# Fitting a nanobody to a Lactococcus helix-turn-helix protein

A small protein rich in charged and polar side chains poses an awkward chemical problem. Those groups are already comfortable in water, so a binder has to replace the hydrogen bonds it strips away while finding enough nonpolar surface to bury. The target here was such a protein, an HTH cro/C1-type domain-containing protein from Lactococcus, and the binder was a 125-residue nanobody.

Target sequence: MTLTSERIRQSRKDKALTLQELAEMMKVNKSTIVKWENGTNVPRIQTIESLSQFLEVDKGYLLGTQNERRTMSLTEFVESIDENQLVYNYRHLSRENKVILKGITDLMLENQE

Starting nanobody: QVQLVESGGGSVQAGGSLRLSCAASGSTSGIFIMGWFRQAPGKEREGVAALSTGDGSTYYADSVKGRFTVSLDNAKNTVYLQMNSLKPEDTALYYCAALQRVRGSSGRRYRYSYWGQGTQVTVSA

Predicted starting complex, target first:
Amino acid sequence: MTLTSERIRQSRKDKALTLQELAEMMKVNKSTIVKWENGTNVPRIQTIESLSQFLEVDKGYLLGTQNERRTMSLTEFVESIDENQLVYNYRHLSRENKVILKGITDLMLENQE
Amino acid sequence: QVQLVESGGGSVQAGGSLRLSCAASGSTSGIFIMGWFRQAPGKEREGVAALSTGDGSTYYADSVKGRFTVSLDNAKNTVYLQMNSLKPEDTALYYCAALQRVRGSSGRRYRYSYWGQGTQVTVSA
């Protein structure tokens, strides 16, 4: 077992991908993924690049040259902007409108599937 | 797969303007967000601006609001970053990023993220 093999496995699980699904994304056999994840085979650098793209982690994380799993992703950036704007808007609402907003969001959560 | 190629970086005096371009090529069907990140030496990479390709919604870091504008040419799969009123603290390596949804053979949709190699922007005092 290597740090790289452990990080590939954990990153796949964090994305809720099966071995077969990652194999499909990487266009390899399932057994190839198993060998990468148990340390039997060491992925080549170009393979690490593809894994970082599909697993959404930095290449340096997979290689063990950095501890941080990744810098902020594009998804996280977009979501943080929306969340910050919502918090800002809420803080600037009147007391009455804060109560209304909380009621509306509670109702929406109850009714979504 | 998708390849992202940035261009338009360079050196400029404070107060100047630059326009960055990021062209997406390859299997680009399903790209739904494109955006820009930057990293200065010794700092963490940070988000700058992003654009949803579907509804055109734009997103900006507070530090660039009012100075930078992100835009998209759908026909060319190219996102632009217009940078005005540049400051020395904008000096960084600027990366393009994209998110893609691709349908697999089982019908499950996978999300892939792509990064460019970066283009340098240097702003002199």

All structures and binding effects were computed rather than measured, and they may be mistaken. Residues are numbered sequentially along each chain, not by an antibody scheme. Each mutant carried two substitutions in the nanobody and was compared with the template, meaning the best design up to that point.

## CDR3 and the neighboring loops

The starting nanobody had no reliable pose on the target, so none of its residues had contacts that could be assigned. The first mutant put aspartate in place of Tyr110 and lysine in place of Tyr114, both in CDR3. Predicted affinity decreased. The pose remained uncertain, leaving no structural explanation.

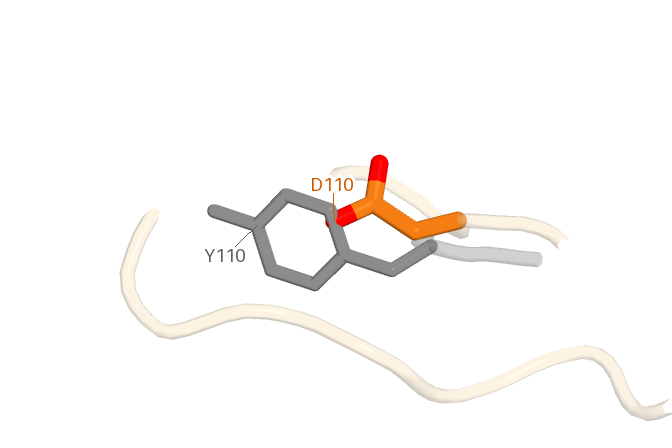
Aspartate in place of Tyr110, with no target residue near enough to draw; in the close-ups, old side chains are gray, new ones orange and target residues blue. Each close-up shows one of several predicted models, with close polar atoms joined by dashes; the text follows the consensus of the predictions, so the two can differ.

Next came valine in place of Ala50 in CDR2 and lysine in place of Ser113 in CDR3. This mutant was inferior by the score, and it too had no dependable placement.

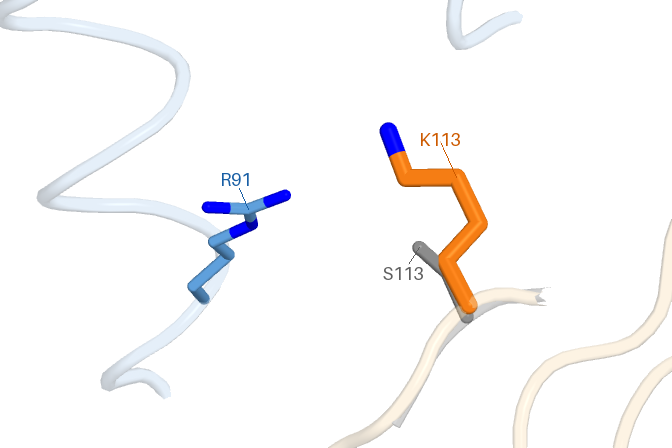
Lysine in place of Ser113, shown with target Arg91.

Glutamate in place of Arg108 was paired with tryptophan in place of Tyr110. The combination was computed to be unfavorable. No convincing pose emerged to show whether the charge reversal or the larger ring mattered.

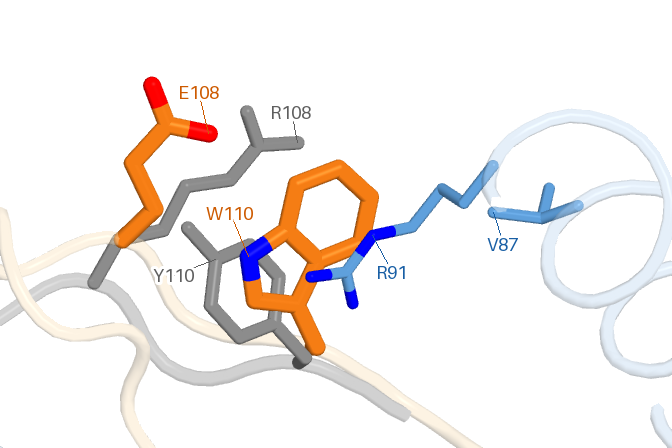
Tryptophan in place of Tyr110 and glutamate in place of Arg108, shown with target Val87 and Arg91.

Methionine in place of Tyr112, together with arginine in place of Ser113, changed two adjacent CDR3 positions. The pair was predicted to diminish binding, again without a trustworthy pose, so the starting sequence remained the template.

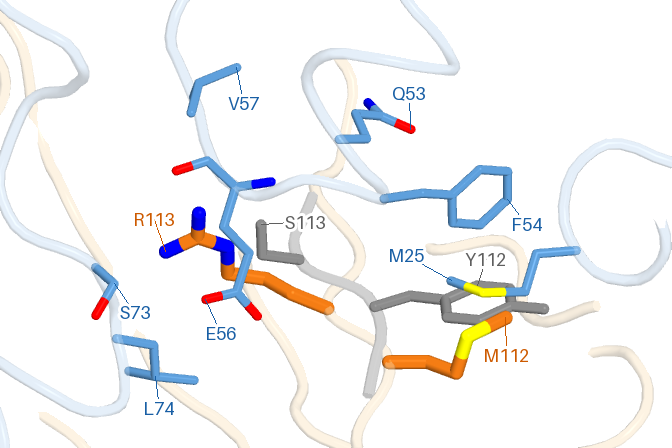
Arginine in place of Ser113 and methionine in place of Tyr112, shown with target residues including Gln53, Phe54 and Glu56.

Another mutant had arginine in place of Ser57 in CDR2 and glutamate in place of Arg111 in CDR3. Predicted affinity increased, and this became the template. There was now a credible pose, in which Arg57 formed a salt bridge with target Asp82, while Glu111 had no steady contact. The charge pair may have helped locate the nanobody, but neither substitution was tested alone.

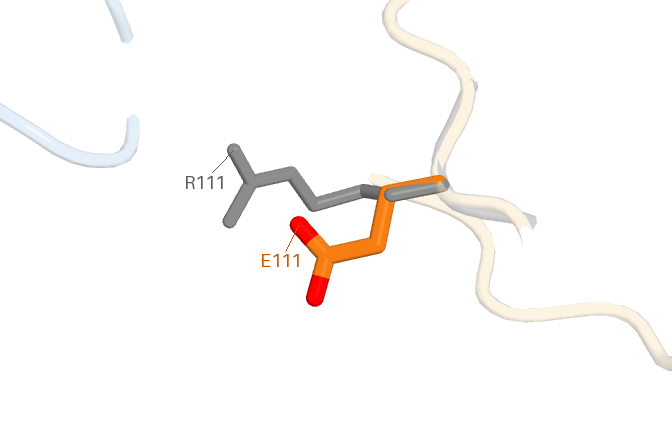
Glutamate in place of Arg111, with no target residue near enough to draw.

Serine in place of Gly30 in CDR1 and leucine in place of Val102 in CDR3 altered two residues that made no steady contact with the target. Predicted binding was essentially unchanged, and the template was kept. Neither new side chain engaged the target, which probably explains the indifference, although Glu111 picked up a hydrogen bond to target Thr75.

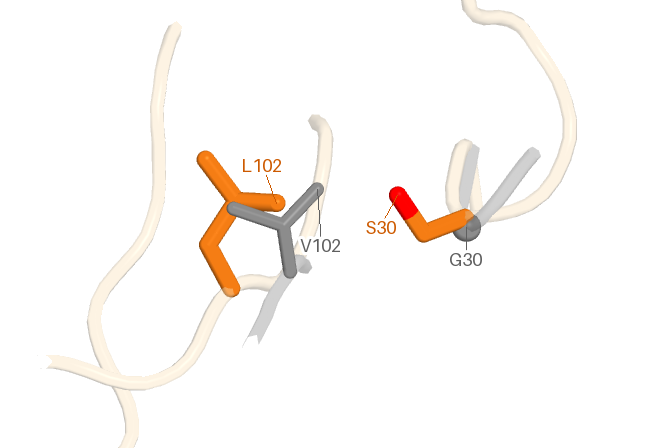
Serine in place of Gly30 and leucine in place of Val102, with no target residue near enough to draw.

## The CDR1 and CDR2 face

In the template, Met34 grazed target Leu74, and Tyr59 rested against target Val78 and Ile81. Valine in place of each was computed to be unfavorable, and the pose became unreliable. A short, branched side chain probably could not cover the nonpolar surface that the tyrosine ring had reached, though the change at 34 may have contributed.

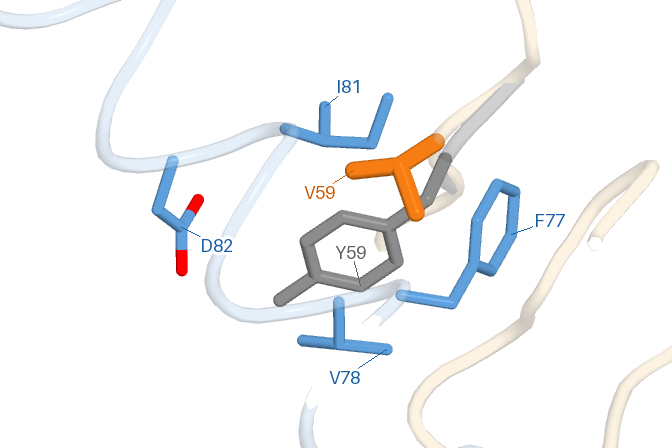
Valine in place of Tyr59, overlaid on the template's pose beside target Phe77, Val78, Ile81 and Asp82.

Tyrosine in place of Met34, with its light touch on target Leu74, came with serine in place of Gly54, which had no steady contact. The mutant was about level with the template by the score and was not kept. Tyr34 still only brushed Leu74, and Ser54 found no partner. Hydrogen bonds appeared elsewhere, from Arg45 to target Thr71, Ser105 to target Glu24 and Arg108 to the backbone of target Ala16, but brought no net predicted benefit.

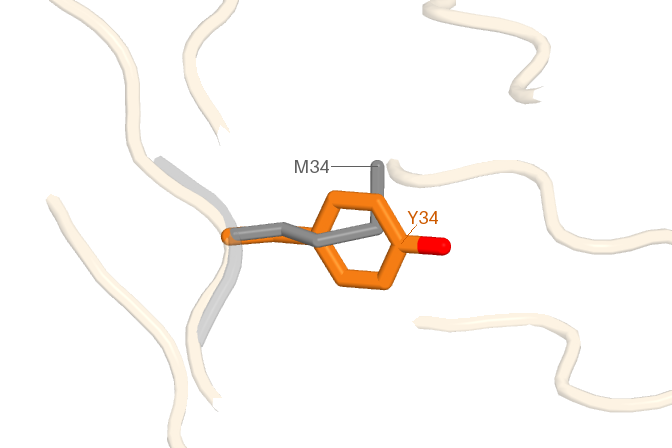
Tyrosine in place of Met34, with no target residue near enough to draw.

Gly35 also lay at the edge of contact with target Leu74. Asparagine in place of Gly35 was combined with threonine in place of Tyr59, the residue covering target Val78 and Ile81. Predicted affinity decreased sharply, and no reliable pose remained. Crowding at 35 and lost ring packing at 59 were both plausible causes.

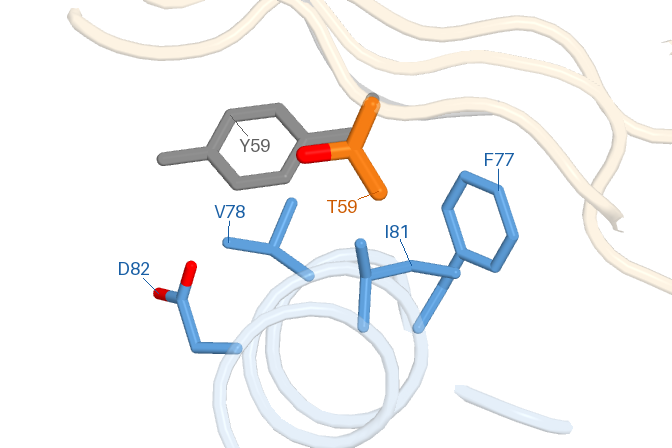
Threonine in place of Tyr59, overlaid on the template's pose beside target Phe77, Val78, Ile81 and Asp82.

Ile33 nestled against target Leu74 and Val78. Valine in place of Ile33, plus isoleucine in place of Gly35 beside that same leucine, was predicted to diminish binding. The nanobody no longer docked convincingly. Both new residues were hydrophobic, so shape was the likelier problem, perhaps because position 35 had little room for a side chain.

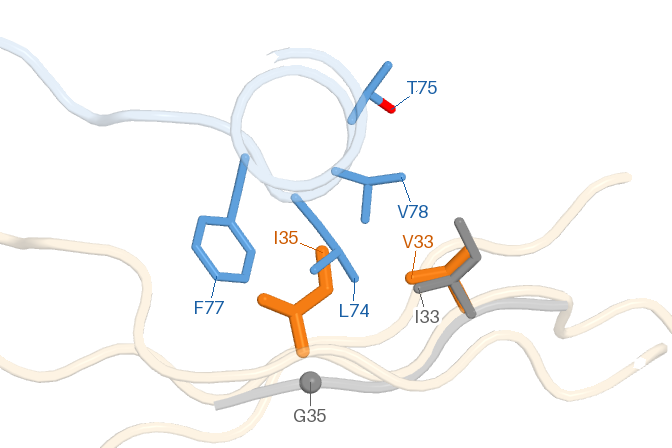
Valine in place of Ile33 and isoleucine in place of Gly35, overlaid on the template's pose beside target Leu74, Thr75, Phe77 and Val78.

Threonine in place of Ile33 and tyrosine in place of Arg57 changed both the packing on target Leu74 and Val78 and the salt bridge to target Asp82. Predicted affinity held roughly steady, and the template stayed. Thr33 kept the Leu74 contact but not Val78, while Tyr57 only skimmed Asp82. The salt bridge was evidently dispensable in this combination, and a smaller branched residue could serve at 33.

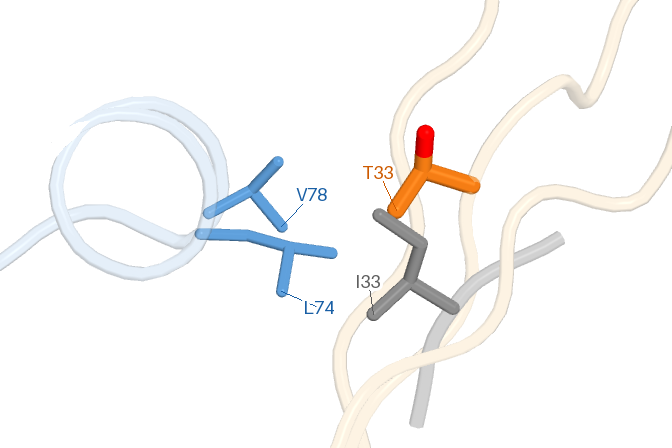
Threonine in place of Ile33, shown with target Leu74 and Val78.

Serine in place of both Gly35 and Tyr59 revisited the light contact with target Leu74 and the packing on target Val78 and Ile81. The result was far inferior by the score, with no dependable pose. Serine offers almost none of a ring's nonpolar surface, and even its small side chain may have been too much at 35.

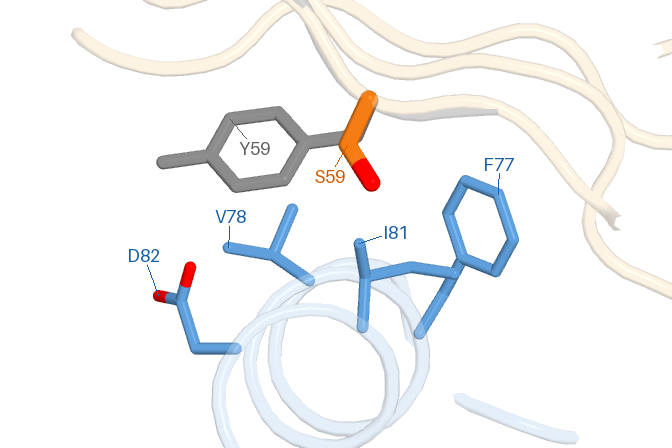
Serine in place of Tyr59, overlaid on the template's pose beside target Phe77, Val78, Ile81 and Asp82.

Phenylalanine in place of Ile33 and arginine in place of Tyr59 altered the two residues that shared target Val78. This was computed to be strongly unfavorable, and the pose became uncertain. The phenyl ring may have been too bulky at 33, and arginine may have suited the nonpolar patch poorly despite the nearby target Asp82.

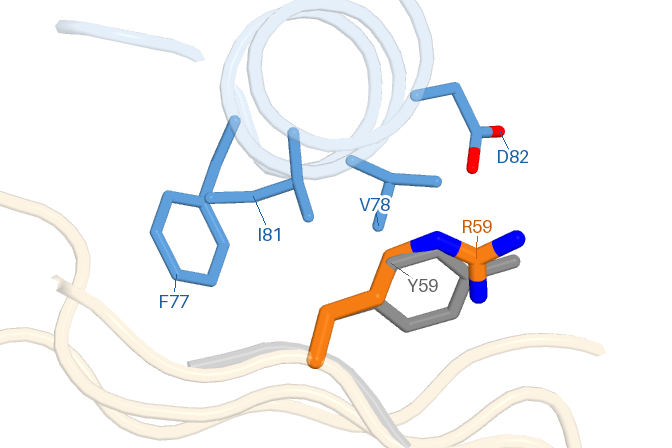
Arginine in place of Tyr59, overlaid on the template's pose beside target Phe77, Val78, Ile81 and Asp82.

Asparagine in place of Ile33, which sat on target Leu74 and Val78, was joined by serine in place of Arg57, the partner of target Asp82. Predicted affinity decreased and the pose lost its definition. Unlike threonine, asparagine has no methyl group to offer the leucine, and serine lacks the reach of either arginine or tyrosine. Either difference could have mattered.

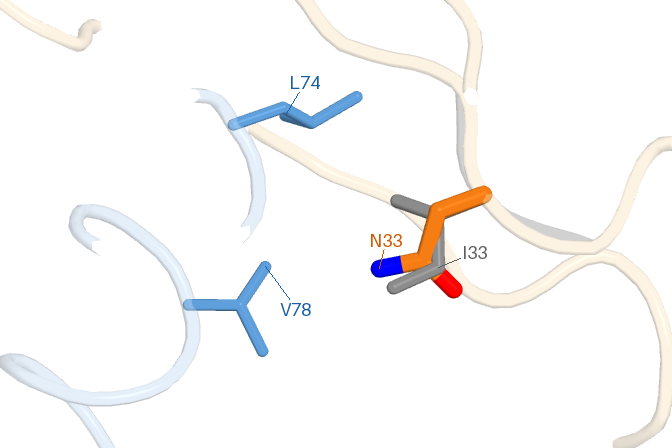
Asparagine in place of Ile33, overlaid on the template's pose beside target Leu74 and Val78.

## Along CDR3 and its surroundings

Ser52 in CDR2 had no steady contact, whereas Leu99 in CDR3 lay against target Leu74 and Thr75. Aspartate in place of Ser52 and glutamine in place of Leu99 were together predicted to boost binding, and both entered the template. Asp52 made no steady contact either, and Gln99 packed only on Leu74. Elsewhere, Ala97 met target Leu74, Trp115 met target Thr71, and Glu111 hydrogen-bonded to target Thr75. The nanobody may have seated itself better, since the substituted residues' own contacts did not explain the gain.

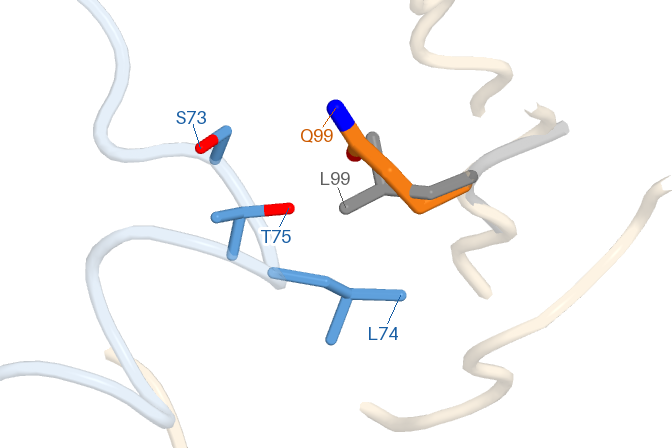
Glutamine in place of Leu99, shown with target Ser73, Leu74 and Thr75.

Isoleucine in place of Tyr59 and tyrosine in place of Gln99 changed the contacts with target Val78 and Ile81 and with target Leu74, respectively. Predicted affinity decreased steeply, leaving no credible pose. Hydrophobicity alone may not have replaced the flat ring at 59, although a bulky tyrosine at 99 could also have disturbed the fit.

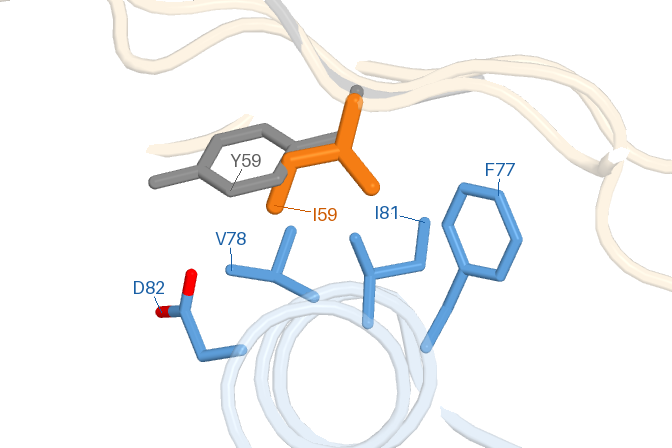
Isoleucine in place of Tyr59, overlaid on the template's pose beside target Phe77, Val78, Ile81 and Asp82.

Tryptophan in place of Val102 and alanine in place of Tyr112 changed two CDR3 residues that had no steady target contact. The mutant was far superior by the score and became the template. Trp102 packed on target Met25 and Phe54, and Ala112 also met Phe54. Arg45 settled against target Thr71, Gln99 hydrogen-bonded to target Glu56, and the backbone of Ser105 bonded to target Glu24. The broad indole probably reached a nonpolar patch that valine and leucine had missed, while alanine may have cleared room for it. Their separate contributions were not tested.

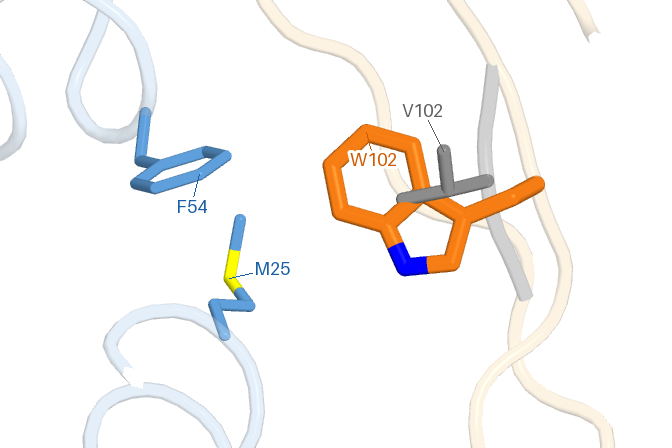
Tryptophan in place of Val102, shown with target Met25 and Phe54.

Tyrosine in place of Met34, still marginal to target Leu74, returned alongside arginine in place of Ser105, whose backbone and side chain both hydrogen-bonded to target Glu24. The pair was computed to be about neutral and was not adopted. Tyr34 stayed peripheral, and Arg105 kept the backbone bond but packed on Glu24 without forming a salt bridge. Tyr110 gained a hydrogen bond to that glutamate, while Phe37 lost target Ser73 and Glu111 lost its bond to target Thr75. The gains and losses may simply have cancelled.

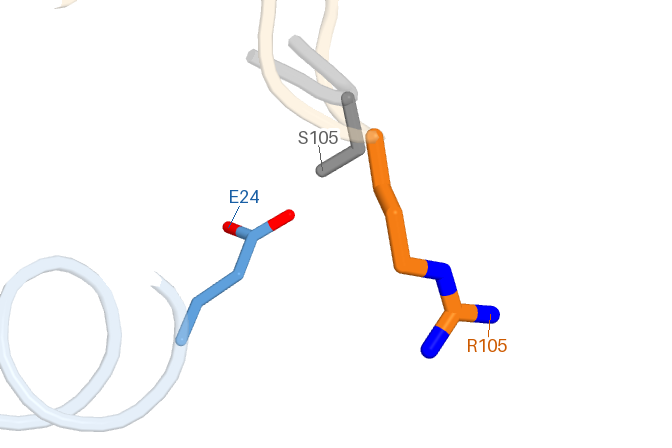
Arginine in place of Ser105, shown with target Glu24.

Gly104 lightly touched target Glu24. Ser113 made a backbone-to-backbone hydrogen bond with target Gln53 and both packed against and hydrogen-bonded to target Glu56. Leucine in place of Gly104 and lysine in place of Ser113 were predicted to diminish binding greatly.

Yet Leu104 packed on target Glu21, Glu24 and Met25, and Lys113 kept the backbone bond, touched target Ser73 and formed a salt bridge with Glu56. Phe32, Ala61 and Gln99 gained contacts with target Thr75, Phe77 and the Leu74 backbone, respectively. However, Gln99 lost its bond to Glu56, Arg45 left target Thr71, and Arg108 lost its packing on Glu21. The larger side chains may have pushed a well-fitted loop out of position, at a cost the new contacts could not repay.

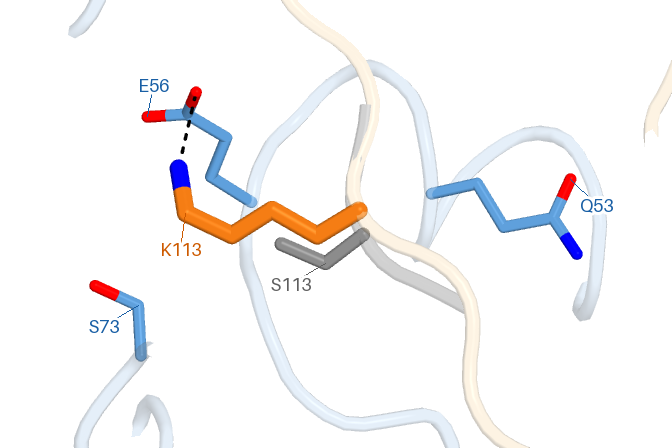
Lysine in place of Ser113, shown with target Gln53, Glu56 and Ser73.

## The whole interface

The best design was the template carrying Asp52, Arg57, Gln99, Trp102, Glu111 and Ala112. It was far superior to the start by the score and had a confidently predicted interface.

Final nanobody: QVQLVESGGGSVQAGGSLRLSCAASGSTSGIFIMGWFRQAPGKEREGVAALDTGDGRTYYADSVKGRFTVSLDNAKNTVYLQMNSLKPEDTALYYCAAQQRWRGSSGRRYEASYWGQGTQVTVSA

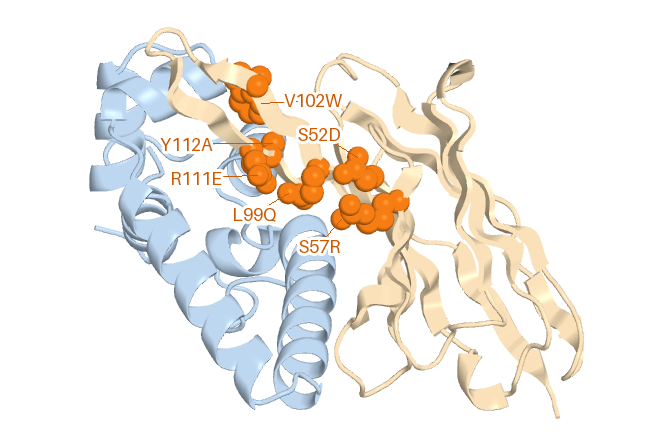
The final complex, with the target pale blue, the nanobody pale orange and the side chains that differ from the start as orange spheres.

The predictions favored covering two nonpolar areas of the target. One comprised Leu74, Phe77, Val78 and Ile81, met by the nanobody's Ile33, Phe37, Ala50, Tyr59 and Ala97. Here they favored tyrosine at 59, glycine at 35 and a compact, branched residue at 33. The other area, target Met25 and Phe54, suited a large aromatic at 102 paired with a small residue at 112, with Tyr110 extending the cover to target Leu17.

Around these areas, the favored design supplied well-placed polar partners. Gln99 and Ser113 bonded to target Glu56, Ser105 to target Glu24 and Glu111 to target Thr75, while Arg108 formed a salt bridge with target Glu21. Glu111 also lay near the like-charged Glu56, a possible liability, and Arg57's earlier salt bridge was absent from the final interface.

The predictions argued against replacing Tyr59, adding a side chain at 35, putting a long basic residue at 113 or adding bulk at 104, with the caution that each was tested only alongside another substitution. On this target, they favored a close fit over simply adding contacts or opposite charges.